# Side-chain edits in a minibinder against a GNAT family acetyltransferase

A tryptophan on a β-strand, close to two phenylalanines and a pair of glycines, marked the site on the target, an acetyltransferase (GNAT) family protein from Gammaproteobacteria. The binder was an 88-residue, three-helix protein.

Target sequence: MALVVHQKSTETELKIDFTLSPKSEDIESIYESLGEFNQKFAPEVKDISYGFFIRDNSGKVIGGLTGFIFVTSIQIRFLWLSEALRKQGIGSQLMHEVECEAKRRDIENIMVDTFTFQAPKFYESLGFREIGRYEDYLVKGVDKIFYHKSLKNN

Starting binder sequence: SNMDLIEANYYLDVYIGLAKDTLDQQKEKTEDYKKLEEYLKQLEDFYKKFEKSDKMSEEELEQLLDDFEEWMSEELMDFLAVANELNQ

Predicted starting complex, target first:
Amino acid sequence: MALVVHQKSTETELKIDFTLSPKSEDIESIYESLGEFNQKFAPEVKDISYGFFIRDNSGKVIGGLTGFIFVTSIQIRFLWLSEALRKQGIGSQLMHEVECEAKRRDIENIMVDTFTFQAPKFYESLGFREIGRYEDYLVKGVDKIFYHKSLKNN
Amino acid sequence: SNMDLIEANYYLDVYIGLAKDTLDQQKEKTEDYKKLEEYLKQLEDFYKKFEKSDKMSEEELEQLLDDFEEWMSEELMDFLAVANELNQ
Repeated sequence: MALVVHQKSTETELKIDFTLSPKSEDIESIYESLGEFNQKFAPEVKDISYGFFIRDNSGKVIGGLTGFIFVTSIQIRFLWLSEALRKQGIGSQLMHEVECEAKRRDIENIMVDTFTFQAPKFYESLGFREIGRYEDYLVKGVDKIFYHKSLKNN
Repeated sequence: SNMDLIEANYYLDVYIGLAKDTLDQQKEKTEDYKKLEEYLKQLEDFYKKFEKSDKMSEEELEQLLDDFEEWMSEELMDFLAVANELNQ
């Protein structure tokens, strides 16, 4: 369903459309316009994708961590280990490698989100602190917790 | 598919874990319980396929990732709704 609005400055009729299947070029147009605006105030405001990958002898990815870097922050989006790798300290080793990479890049903040039924104590044990949450995010009783670790004191 | 192997396996673990935990807490096998069991079987089938991904061609792996992304687009909301009803 489309809504029609009136633009005050030009007296032009404007159309507001809702879609669940947006066209790629329409999305890109918004991103390009935001990039031009942001260039004036924050010229290097871009997400940089990164990953740490654990591979077996055949080259198959059997675990890892992916995310993105944004200005002075590094976001961990996904941390996954195959069952064979779990409970061996490998998750802590990956987090250490993220921290080392962050320090090399003068990054000040590490951020990760997780669900309450996953292992939130894992992040707390590594010095992360909860800074917010969405309650009942997946289902009732399962929150999404946002964790943060500052690197300024290192 | 825009989904990589780490992301796919991450979500697969999340949804399987949620389903198993929810089912383990139930005292009776209601209609919703059986629906969630059916979803868990679908997810476990994906898990078995991802375990065998080292035997797949690049094209086969991409198709597997596409199939899982399609499952998420088509079934995830109903799966979560059923799980939510059972979690009260």

Binder helix 1 ran across the strands bearing target Phe53, Phe78 and Trp80 and continued toward target Phe115 and Phe117. The end of helix 2 and the following loop met target Lys60, while helix 3 met the target loop from Leu138 to Lys140.

All structures and changes in binding were computed, and none was checked by experiment. Each binder mutant was compared with the template, meaning the best design up to that point.

## Helix 1 and the aromatic surface

Leu5 to Ile, Ile6 to Glu and Glu7 to Met together gave a large predicted loss. In the template, Ile6 lay over target Gly63 and Gly64, among Phe53, Val61, Thr66, Phe78 and Trp80. Burying a carboxylate there would probably be costly, but the mutant could not be placed reliably on the target, so its contacts were unknown.

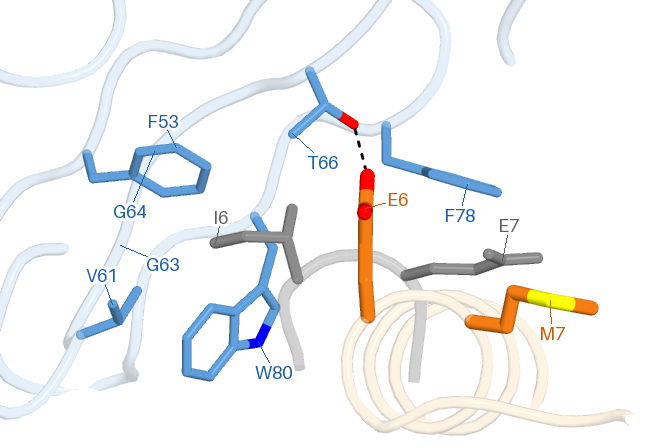
Ile6 to Glu and Glu7 to Met near target Phe53, Phe78 and Trp80, with old side chains gray, new ones orange and target residues blue. Throughout, dashed lines are the polar contacts of just the one model drawn; the text follows the consensus of the predictions, so the two can differ.

With Met3 to Tyr and Val14 to Leu, predicted affinity increased, and this mutant became the template. Met3 had made no lasting contact, whereas Tyr3 rested against target Ser49, Phe53 and Thr66 and hydrogen-bonded to the Tyr50 backbone. Leu14 kept the contact with target Phe115 and exchanged Phe117 for Leu138. Either larger side chain could have improved the fit.

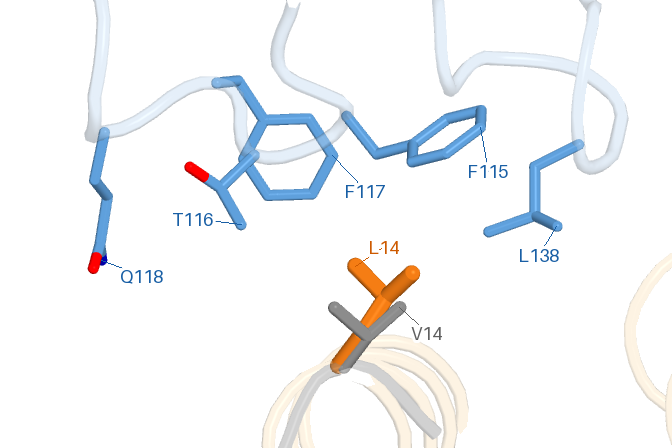
Val14 to Leu beside target Phe115, Phe117 and Leu138.

Computed binding went down for Tyr3 to Met combined with Ile6 to Phe. Position 3 lost its contacts, and Phe6 still met target Phe78 and Trp80 but not Phe53, Val61 or Gly63. A flat ring may have filled this hollow less well than a branched chain, although the edits were not separated.

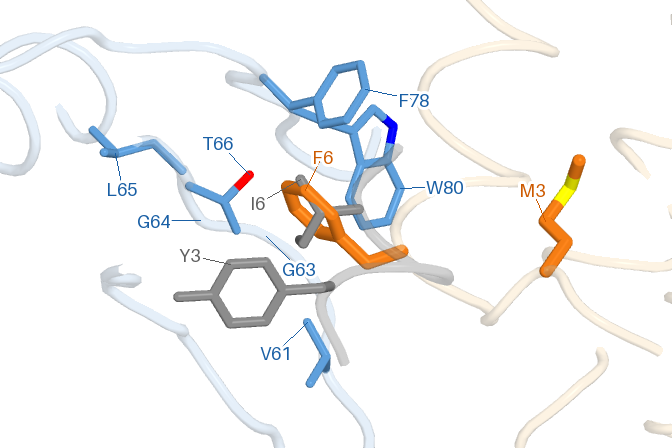
Ile6 to Phe and Tyr3 to Met, with target Gly64, Thr66, Phe78 and Trp80.

Ile6 to Ala alone was predicted to be strongly deleterious. Alanine held none of the isoleucine's contacts, and binder Tyr3 lost its hydrogen bond. The target glycines, having no side chains, presumably left a space that a methyl group could not fill.

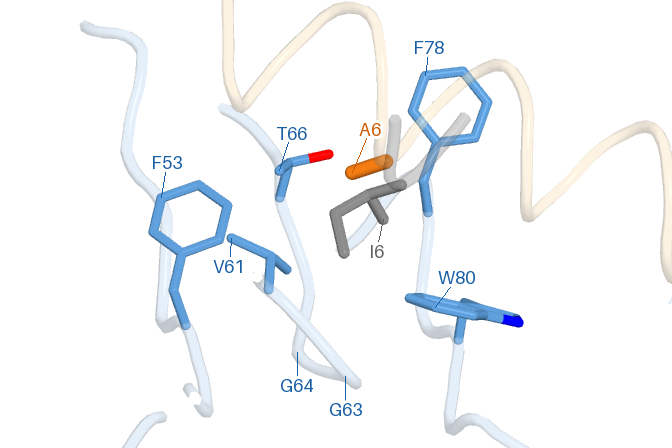
Ile6 to Ala among target Phe53, Gly63, Gly64, Phe78 and Trp80.

Tyr10 to Lys with Ala83 to Val decreased predicted affinity sharply. Lys10 stayed against target Phe78 and added a hydrogen bond to the Leu79 backbone, while Val83 made firmer contact with target Val139. These additions may have been outweighed by removal of the aromatic ring, or by contacts lost at binder Tyr3 and Asn87.

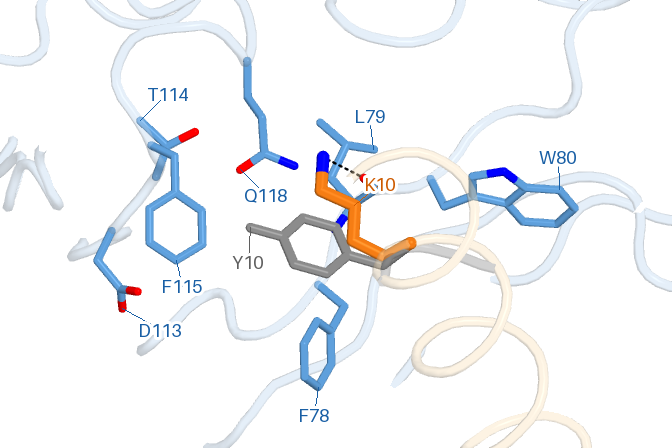
Tyr10 to Lys near target Phe78, Leu79 and Gln118.

## The flanking lysines and the central strands

Tyr3 to Ile, Glu51 to Gln and Asn87 to Met were predicted to be neutral as a set. Ile3 lacked the tyrosine's contacts, and Met87 only grazed target Lys140. Gln51 lost a backbone hydrogen bond to target Lys60 but removed a negative charge near target Glu83. That relief, or a regained hydrogen bond from binder Tyr10 to target Gln118, may have offset the losses. The template was kept.

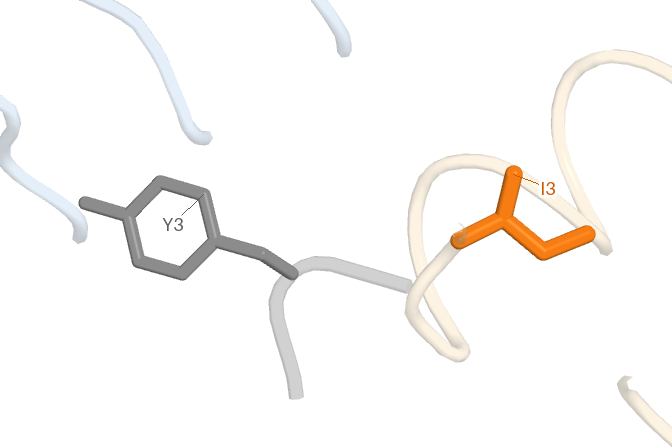
Tyr3 to Ile, with the old binder superposed on the new pose and no target residue near enough to draw.

Computed binding hardly moved after Tyr47 to Leu and Glu51 to Asp, and neither edit was retained. Leu47 gave up a hydrogen bond to target Glu83, suggesting that the bond mattered little. Asp51 still bonded to target Lys60 through its own backbone, which needs no particular side chain.

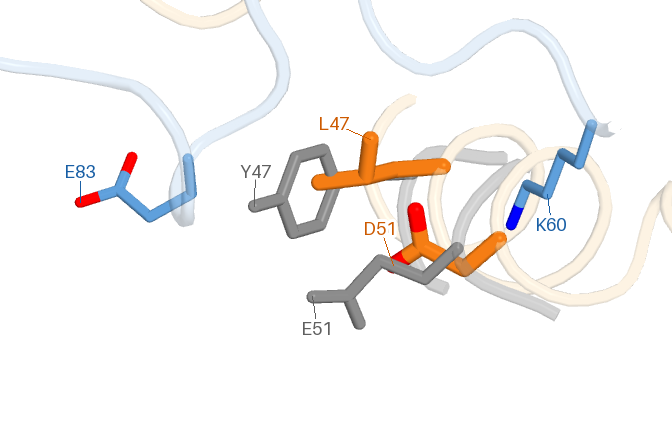
Glu51 to Asp and Tyr47 to Leu, with target Lys60 and Glu83.

Asn84 to Asp left predicted affinity about the same and was not adopted. Aspartate preserved the contact with target Val139 and the hydrogen bond to the Lys140 backbone, and added a salt bridge with that lysine. The cost of stripping water from both charges may have cancelled their attraction.

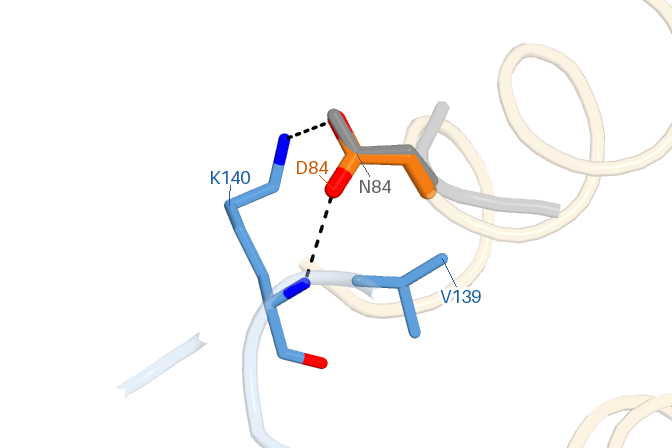
Asn84 to Asp beside target Val139 and Lys140.

Ile6 to Asp with Asn9 to Phe produced a large predicted loss. Asp6 merely brushed target Phe53 and Thr66, whereas Phe9 lay against target Trp80 as the asparagine had. A short, charged side chain in the nonpolar hollow was the likelier cause, given the result with alanine.

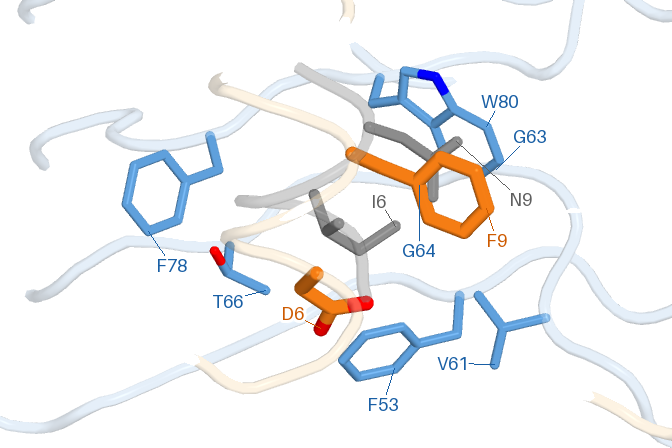
Ile6 to Asp and Asn9 to Phe, with target Phe53, Thr66 and Trp80.

For Tyr10 to Gly and Gln88 to Arg, computed binding went down steeply. Position 88 stayed at the fringe of target Lys140, but Gly10 kept little of the contact with target Phe78, which binder Ile6 also lost. Glycine removed the ring and may have loosened helix 1 as well.

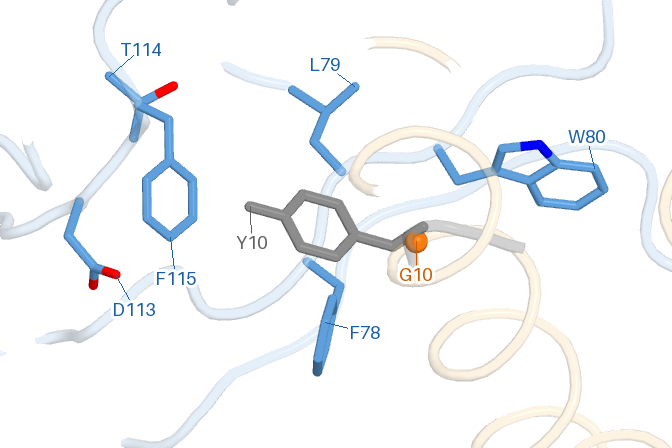
Tyr10 to Gly near target Phe78, Trp80 and Phe115.

## The loop after helix 2 and the interface rim

Ser53 to Gln, Leu65 to Phe and Asn84 to Asp yielded a predicted gain, and all three entered the template. Gln53 skimmed target Lys60 and Val61, Phe65 had no stable target contact, and Asp84 again formed its salt bridge. Binder Tyr47 shifted from target Glu83 to Trp80. Because Asp84 alone had been neutral, the gain probably involved the other edits, but the contacts did not show how.

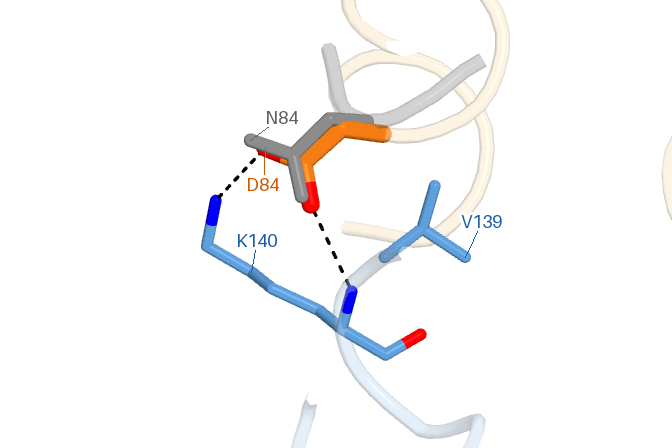
Asn84 to Asp with target Val139 and Lys140.

Gln53 to Tyr, a single edit, was predicted to be beneficial and was carried forward. Where glutamine had made only glancing contact, tyrosine lay along target Lys60 and hydrogen-bonded to the Val61 backbone. Tyrosine plausibly suited this spot because its ring can cover a lysine's aliphatic stem while its hydroxyl reaches a peptide group.

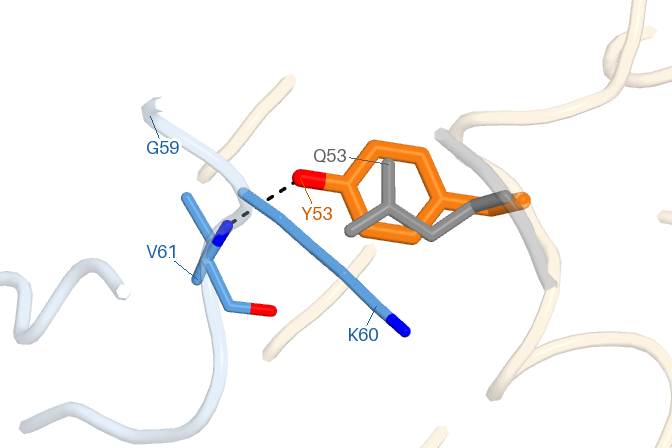
Gln53 to Tyr beside target Gly59, Lys60 and Val61.

Asp21 to Ile, Asp45 to Glu and Glu62 to Asp made no appreciable difference to computed binding and were set aside. Ile21 sat more fully against target Phe117 than aspartate had, while positions 45 and 62 remained off the interface. Extra nonpolar contact at this edge apparently offered little.

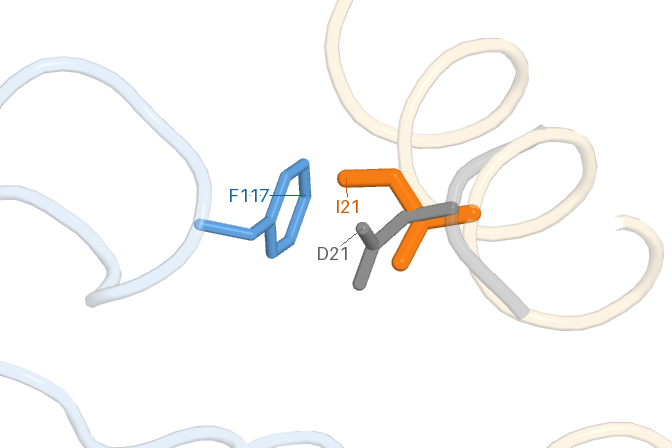
Asp21 to Ile next to target Phe117.

Glu70 to Lys was predicted to be neutral, and the template stood. Neither side chain engaged the target, which probably explained why reversing the charge was tolerated.

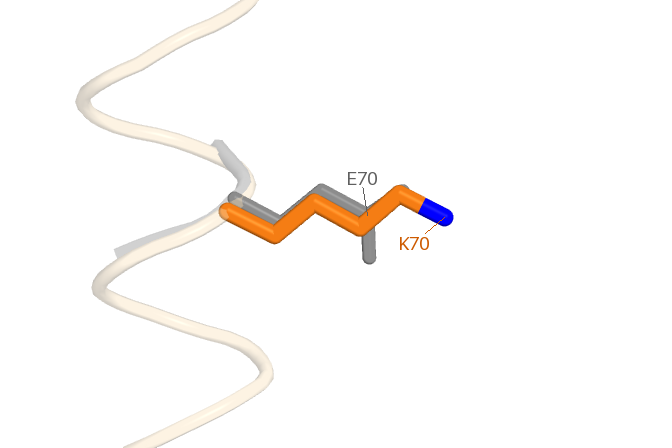
Glu70 to Lys, with no target residue within drawing range.

## The target loops around Phe117 and Val139

After Asn9 to Phe, Leu14 to Tyr and Asp84 to Gln, predicted affinity decreased greatly. Phe9 still met target Trp80, and Tyr14 kept the leucine's current partners, target Phe115, Phe117 and Gln118. Gln84 lost the salt bridge and hydrogen bonds with target Lys140. Those missing bonds, or crowding by the new rings, could have been responsible.

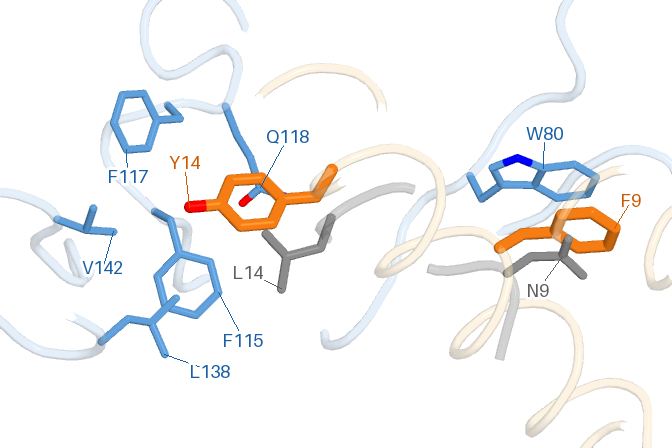
Leu14 to Tyr and Asn9 to Phe, with target Trp80, Phe115, Phe117 and Gln118.

Ala83 to Arg brought a predicted loss. Like alanine, arginine made only marginal contact, although it extended from target Val139 toward Lys140 and Val142. Binder Leu18 and Asp84 both came away from target Val139, suggesting that the long, charged side chain disturbed the neighbouring fit.

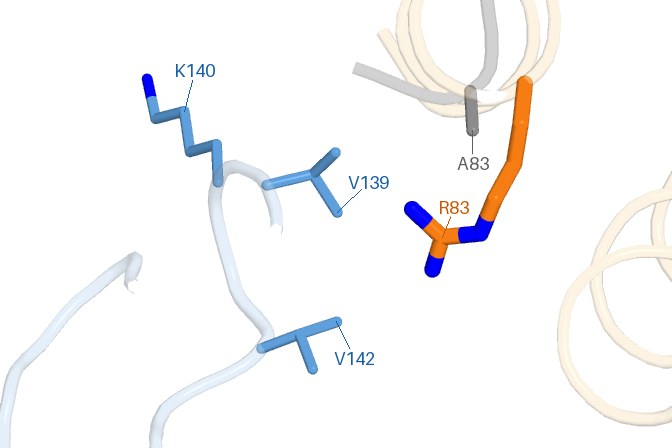
Ala83 to Arg near target Val139, Lys140 and Val142.

The mutant combining Asn2 to His, Leu18 to Ile and Tyr53 to Phe showed a large predicted loss. His2 added a hydrogen bond to target Arg55, and Ile18 traded target Val139 for Leu138. Without a hydroxyl, binder Phe53 lost the hydrogen bond to the target Val61 backbone. That loss and the altered fit at position 18 were both plausible causes.

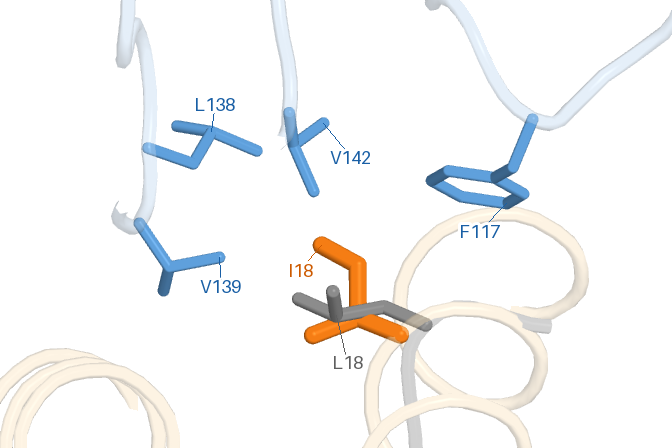
Leu18 to Ile among target Phe117, Leu138 and Val139.

Gly17 to Tyr with Asp84 to Ile was predicted to be deleterious. Tyr17 settled against target Phe117, but binder Leu18 lost its own contact with that ring. Ile84 no longer engaged target Lys140 and only skirted Leu138 and Val139, so the loss of polar bonds to this loop probably contributed.

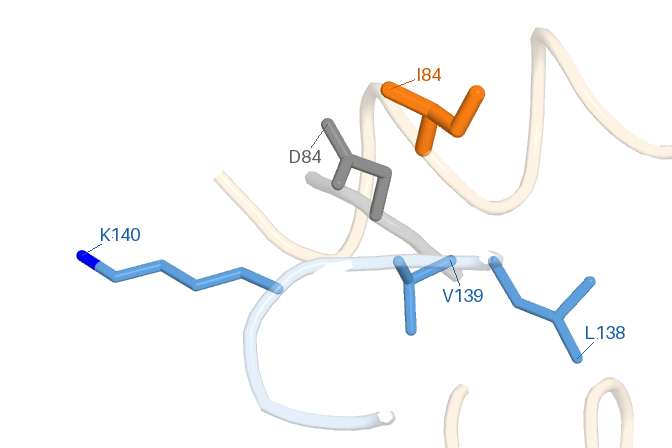
Asp84 to Ile beside target Leu138, Val139 and Lys140.

## The interface as a whole

The best design was the template established by Gln53 to Tyr. It differed from the start by Met3 to Tyr, Val14 to Leu, Ser53 to Tyr, Leu65 to Phe and Asn84 to Asp. Its predicted gain over the start was large, and its interface was modelled with confidence.

Final binder sequence: SNYDLIEANYYLDLYIGLAKDTLDQQKEKTEDYKKLEEYLKQLEDFYKKFEKYDKMSEEELEQLFDDFEEWMSEELMDFLAVADELNQ

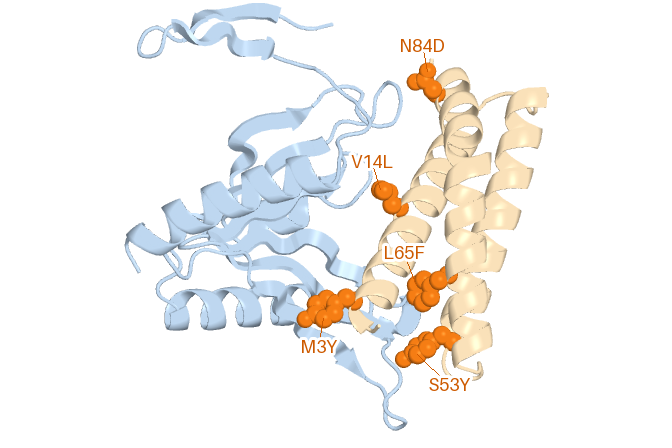
The whole final complex, with the target pale blue, the binder pale orange and side chains that differ from the start as orange spheres.

At the centre of the site, the predictions favored a helix presenting nonpolar side chains to the target's strands. The clearest preference was for branched, aliphatic Ile6 over target Gly63 and Gly64, since every mutant with a small, acidic or aromatic replacement fared worse. Tyr10 against target Phe78 also appeared important, although it was never edited alone. Leu14 near target Phe115 shared a predicted gain with Tyr3, which proved replaceable in one combination.

On the flanks, the predictions favored side chains that hydrogen-bonded to the target backbone: binder Tyr53 at target Val61, and Asp or Asn at binder position 84 at target Lys140. They disfavored arginine in place of the small Ala83 and, less certainly, glutamine or isoleucine at position 84. Charge changes away from the interface offered no predicted benefit, and new contacts at the rim did not make up for giving up these anchors.